# Reading a nanobody's interface with ribosomal protein uS10

The starting design is a 122-residue nanobody that lays its three binding loops, the CDRs, across loops and strands of eukaryotic small ribosomal subunit protein uS10.

Target: MSVKVQSGFKADDGKPTQDESVNKIHRIRMTLTSTNVKSLEKVCADLIKGAKDKELKVFGPVRMPTKVLRITTRKTPCGEGSKTWDRFQLRIHKRVIDLRSTSQNVKQVTSIAIDPGVDVEVTIADH

Starting design: EVQLVESGGGVVQPGGSLRLSCAASGFTISNYFLYWYRQAAGIERELIASISTRGKTTYVDSVKGRFTISRDNSENTMYLQMNSLRAEDTGLYYCAAEPPDDDELREEPQYWGQGTLVTVSS

Modelled complex:
Amino acid sequence: MSVKVQSGFKADDGKPTQDESVNKIHRIRMTLTSTNVKSLEKVCADLIKGAKDKELKVFGPVRMPTKVLRITTRKTPCGEGSKTWDRFQLRIHKRVIDLRSTSQNVKQVTSIAIDPGVDVEVTIADH
Amino acid sequence: EVQLVESGGGVVQPGGSLRLSCAASGFTISNYFLYWYRQAAGIERELIASISTRGKTTYVDSVKGRFTISRDNSENTMYLQMNSLRAEDTGLYYCAAEPPDDDELREEPQYWGQGTLVTVSS
């Protein structure tokens, strides 16, 4: 379940560090999702602490609406006796943290250890 | 009320220097993130320099090594020392500020000055 997802970085995350000619200070959005709210809050706090230790302006965390997935299955494959159904709910909690930063600093902030079960997606939201 | 007032803009020859000032009132600058933005004609404002609450500075590459952001907490004033000025540095310069804590997502800083014009021409 634990997967660190990096999407929305500049297209070549492994590109050489030399810049073309224009470099900007970006608004960078970290979107965190998890079914485990305690792990989600811990990772948010750790990222915010790491960003503040690097003296970056931090926005949030902002709680986004929780997504609820509902799955209904049969309890037993037998099928001849009583028919029963299991209903499962998955609640996917979502938090957003923004940084005002250069892309170099973002990599350092996001290199911290992420608890299992928390997905982190980083996007550059400038323009 | 929170107020930022820029001064120090003017006309200067290429290779020259200027120092911009941003006097703050209504808050203590030592607790805020402070920025300089530049707007050339027909272009959106761009962030060119920042200084954190603890004094860490960040610059865009086009001004790095030429411009220096600083602040004087006793005068509640931020500065931008601009050296080796080029024609492309011409524009309206704004100071801006953000508080240390912000639970909302914002695209631009909350507080802005009126801007001071810098013209680099021979």

Numbering is sequential along each chain, with no antibody scheme. Every structure and outcome here comes from computational prediction rather than measurement.

In the binder's CDR1, F33 rests on target L56 and K57, and Y35 on target R100. CDR2 gathers around target E55 and joins the framework in covering target I25. The acidic CDR3 lies over target F59 and forms salt bridges with target R27, K52 and R100.

## CDR2 and the patch around target F59

Q: Could R to E at position 54, with L to E at position 105, boost binding?

A: No, predicted binding falls sharply. Originally, binder R54 lies against target E55, and binder L105 against target F59, V62, V96 and D98. This candidate has no reliable pose, but each new carboxylate would plausibly face an acidic neighbor.

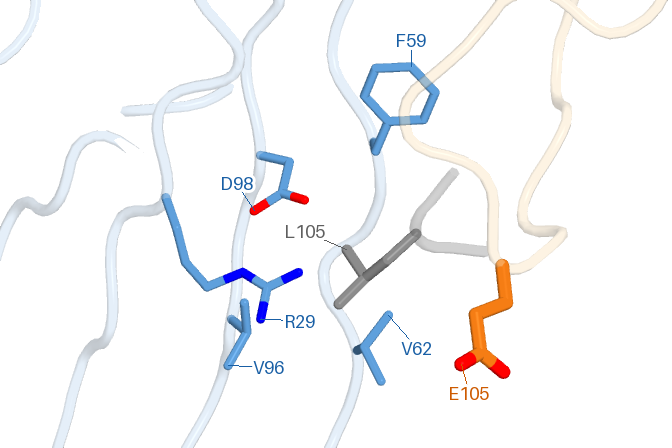
L to E at position 105 on the earlier pose, with the old side chain gray, the new one orange, and target residues including F59 and D98 blue. Only one of the repeated predictions is pictured each time, with dashes for its possible hydrogen bonds; only those that persist from model to model count as bonds in the text.

Q: What happens if we go with T to I at position 58 and L to P at position 105?

A: Predicted binding improves, and both mutations carry forward. Binder I58 offers target I25 a greasier partner. Binder P105 gives up target V96 but keeps leucine's other contacts, while the neighboring backbone gains a hydrogen bond to target R100. Proline may stiffen CDR3, though either mutation could be responsible.

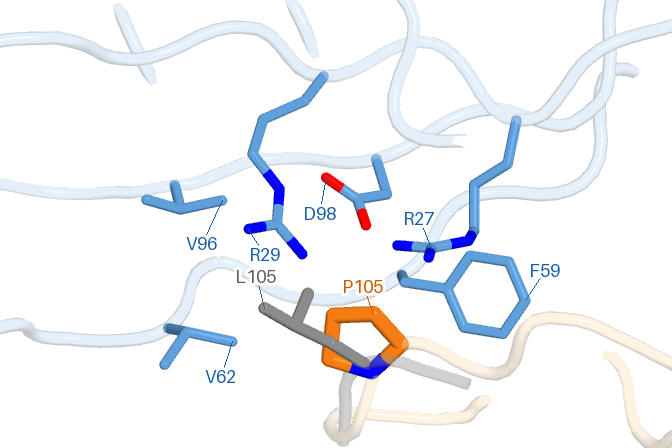
L to P at position 105, beside target F59, V62 and D98.

## Along the target loop from E55 to G60

Q: Does F to W at position 33 undermine the best design so far?

A: Yes, severely, in the prediction. Binder F33 fits against target E55, L56 and K57. With tryptophan, no convincing complex emerges, suggesting too little room for the larger ring.

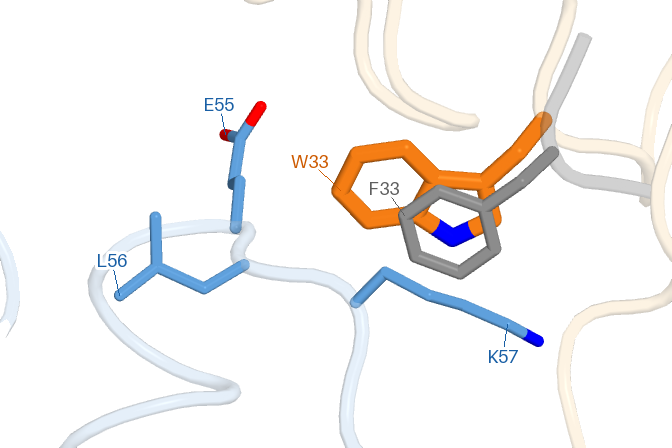
F to W at position 33, beside target E55, L56 and K57.

Q: Does D to Y at position 102, with D to S at position 103, retain, exceed or fall short of the best binding so far?

A: It is predicted to fall far short, leaving the placement uncertain. Binder D102 pairs with target K57 and contacts target F59 and G60, whereas binder D103 only grazes the surface. Removing that salt bridge is a plausible cause.

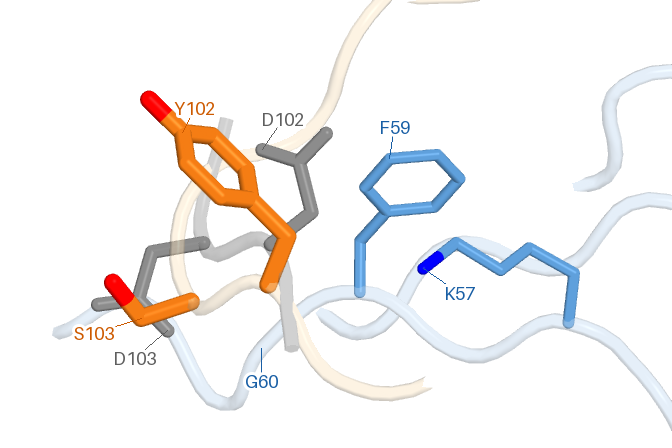
D to Y at position 102 and D to S at position 103, near target K57, F59 and G60.

Q: Which direction does binding move with S to Y at position 52 and P to Y at position 100?

A: Steeply downward, as modelled, with no dependable pose. Binder S52 hydrogen-bonds to target E55, and binder P100 brushes target K57 and V58. A bulky ring could crowd either spot.

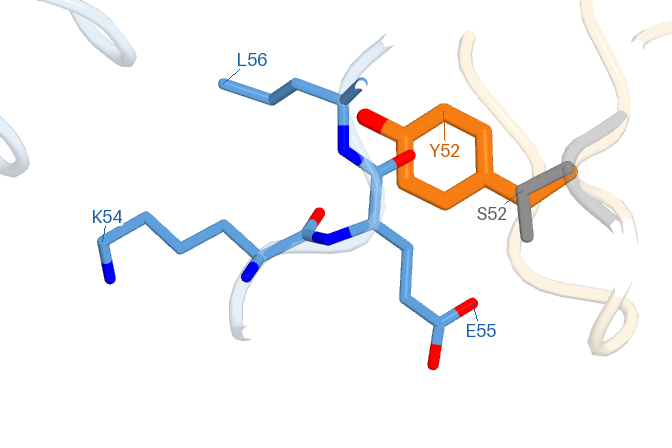
S to Y at position 52 on the earlier pose, near target E55.

Q: Could R to L at position 106 boost binding?

A: No, computed binding is much weaker. Binder R106 leans on target F59, and its backbone hydrogen-bonds to target R100. Leucine could in principle do both, so these contacts leave the loss of a credible pose unexplained.

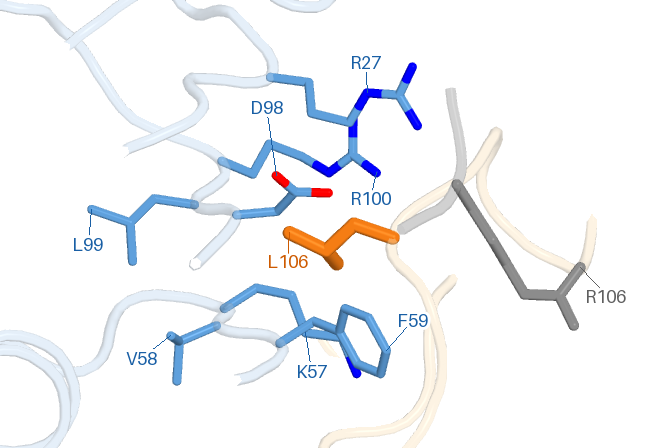
R to L at position 106, near target F59, D98 and R100.

Q: What happens if we go with D to E at position 102?

A: Predicted binding improves, and the mutation stays. Like aspartate, glutamate pairs with target K57, touches target F59 and shares a backbone hydrogen bond with target G60. Its extra reach may ease the geometry, but these unchanged contacts do not establish why it helps.

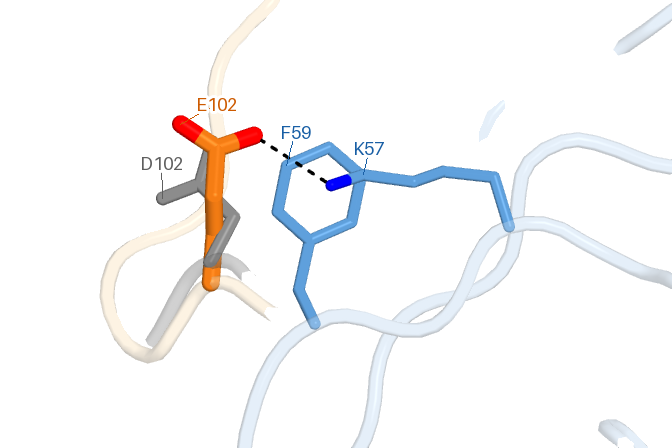
D to E at position 102, beside target K57 and F59.

## Around target R100 and E55

Q: Does E to Y at position 98, with P to A at position 100, undermine the best design so far?

A: Yes, modelled binding drops steeply, and the binder cannot be placed reliably. Binder E98 forms a salt bridge with target R100, which tyrosine cannot replace. Binder P100 makes only glancing contact, so the missing charge is the likelier cause.

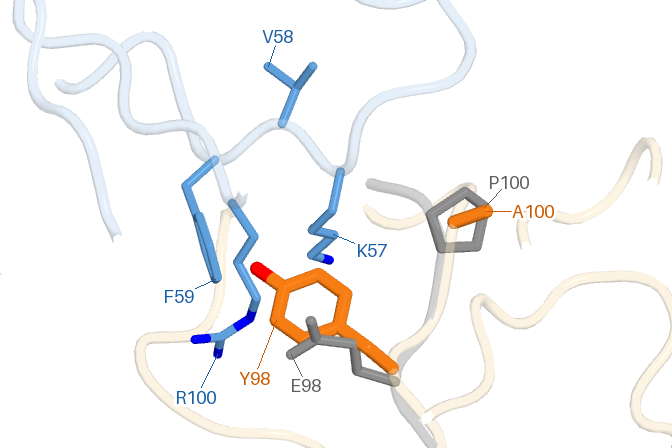
E to Y at position 98 and P to A at position 100 on the earlier pose, near target K57 and R100.

Q: Does Y to E at position 35, with K to R at position 56, retain, exceed or fall short of the best binding so far?

A: It falls far short in the prediction, with no trustworthy pose. Binder Y35 supports target R100, and binder K56 hydrogen-bonds to target K54 and E55. Arginine preserves the charge, so suspicion falls on losing the aromatic ring.

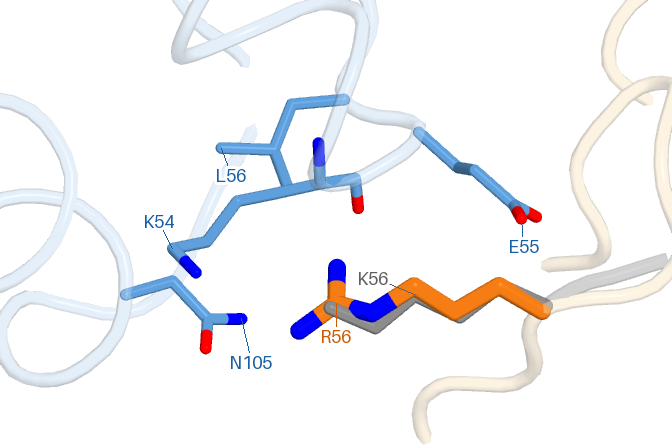
K to R at position 56 on the earlier pose, near target K54, E55 and N105.

Q: Which direction does binding move with F to R at position 33 and S to R at position 52?

A: Sharply downward, as computed, and the pose is unresolved. Binder F33 and S52 both touch target E55. Arginines might attract that acid, but probably fit poorly where a flat ring and a small hydroxyl sit.

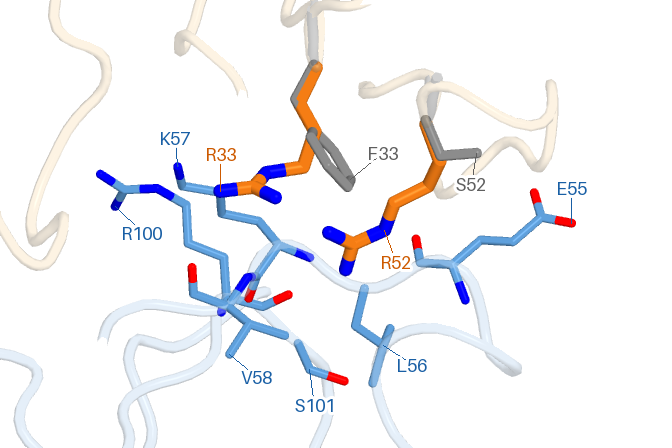
F to R at position 33 and S to R at position 52 on the earlier pose, near target E55 and K57.

## CDR3 against the target's strands

Q: Could S to R at position 52, with P to N at position 105, boost binding?

A: No, a large loss is expected, and no clear complex forms. The mutations replace serine's hydrogen-bonding hydroxyl beside target E55 and proline's ring against target F59 and D98. Either could matter.

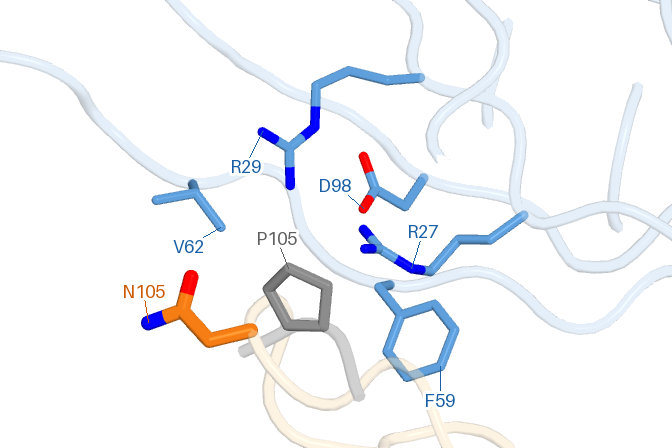
P to N at position 105 on the earlier pose, near target F59 and D98.

Q: What happens if we go with P to K at position 105 alone?

A: Predicted binding gets far weaker, with no settled pose. Lysine removes proline's backbone constraint and compact fit against target F59. Although target D98 is close, so are target R27 and R29, which may repel it.

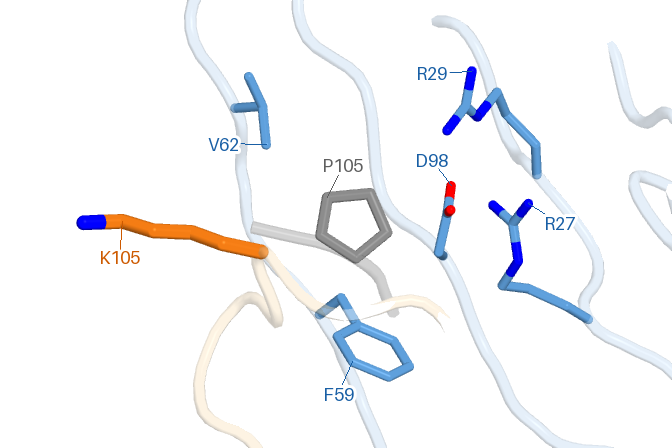
P to K at position 105 on the earlier pose, near target R27, R29, F59 and D98.

Q: Does E to D at position 98, with E to D at position 102, undermine the best design so far?

A: Yes, heavily, and the predicted placement becomes unreliable. Binder E98 and E102 reach target R100 and K57, respectively. Earlier designs dock with aspartate at 102, so the shorter reach at 98 looks more damaging.

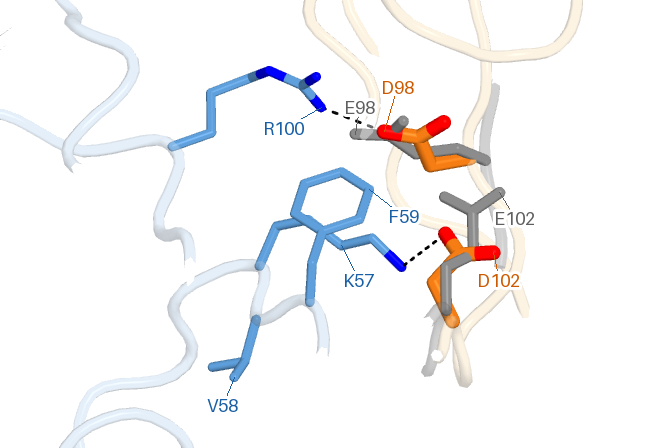
E to D at positions 98 and 102, near target K57, F59 and R100.

## The flanks of the interface

Q: Does K to R at position 56, with D to Y at position 103, retain, exceed or fall short of the best binding so far?

A: It is predicted to exceed it, and both mutations are kept. Binder R56 preserves lysine's contacts and adds a hydrogen bond to target N105. Binder Y103 keeps the backbone bond to target G60, adding packing against target P61 and V62 and a hydrogen bond to target R63's backbone. Both may contribute.

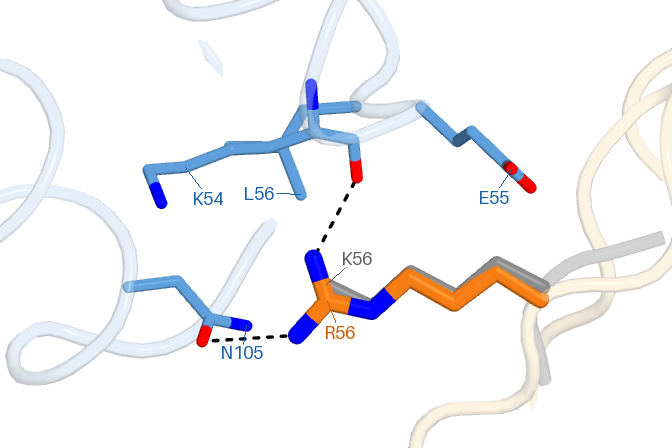
K to R at position 56, beside target K54, E55 and N105.

Q: Which direction does binding move with Y to D at position 103 and R to G at position 106?

A: Far downward, as modelled. Binder D103 merely skims target G60 and V62. Binder G106 loses target F59, and its backbone bonds to target R27 and D98 instead of R27 and R100. Reduced packing and a floppier loop could explain the drop.

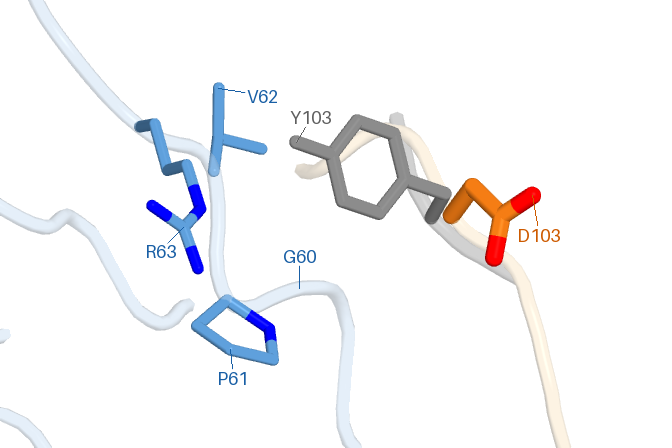
Y to D at position 103, beside target G60, P61, V62 and R63.

Q: Could Y to R at position 35, with R to S at position 54, boost binding?

A: No, expected binding is far weaker, without a believable pose. Binder R35 would put positive charge where tyrosine meets target R100. Binder S54 cannot supply arginine's salt bridge to target E55 and is unlikely to reach target K52's backbone.

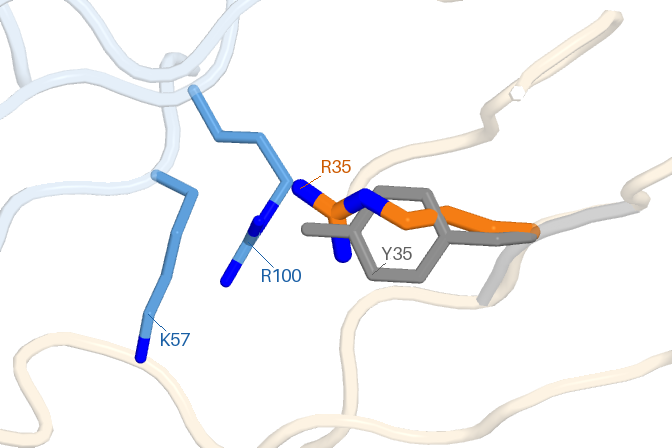
Y to R at position 35 on the earlier pose, near target K57 and R100.

Q: Does P to A at position 100, with E to N at position 107, undermine the best design so far?

A: No, predicted binding improves, and both carry forward. Binder A100 has the backbone NH that proline lacks, and gains a backbone hydrogen bond to target K57. Binder N107 trades a salt bridge with target R27 for a hydrogen bond, removing a negative charge near target D126. Their separate effects are unknown.

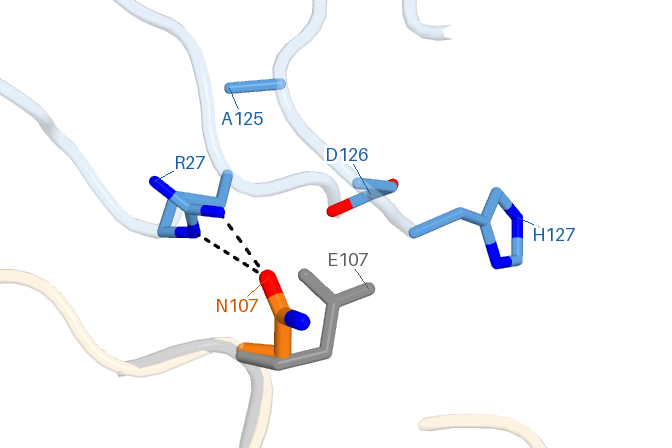
E to N at position 107, near target R27 and D126.

## The whole interface

The best design overall carries I58, R56, A100, E102, Y103, P105 and N107, and is predicted to bind far better than the start.

Final design: EVQLVESGGGVVQPGGSLRLSCAASGFTISNYFLYWYRQAAGIERELIASISTRGRTIYVDSVKGRFTISRDNSENTMYLQMNSLRAEDTGLYYCAAEPADEYEPRNEPQYWGQGTLVTVSS

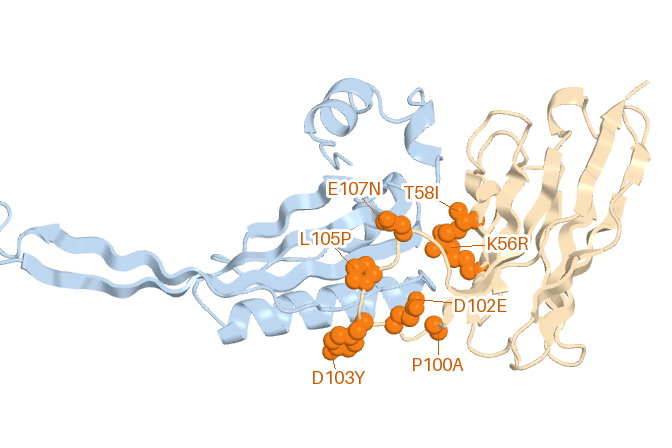
The final complex, with the target pale blue, the binder pale orange and changed side chains as orange spheres.

The predictions favor a binder with F33 against the target's E55 to K57 stretch and Y35 against target R100. In CDR2, they favor small S52 and basic R54 and R56 around target E55, with hydrophobic I58 on target I25.

In CDR3, they favor glutamates at 98 and 102 to reach target R100 and K57, compact proline at 105 on target F59, and arginine at 106. Binder A100, Y103 and neutral N107 suit the site too, though many of these preferences rest on paired mutations.

The clearest things to avoid are tryptophan at binder position 33, lysine at 105 and leucine at 106. Paired mutations also argue against bulk at 52, charge at 35, and shortening or removing the acid at 98.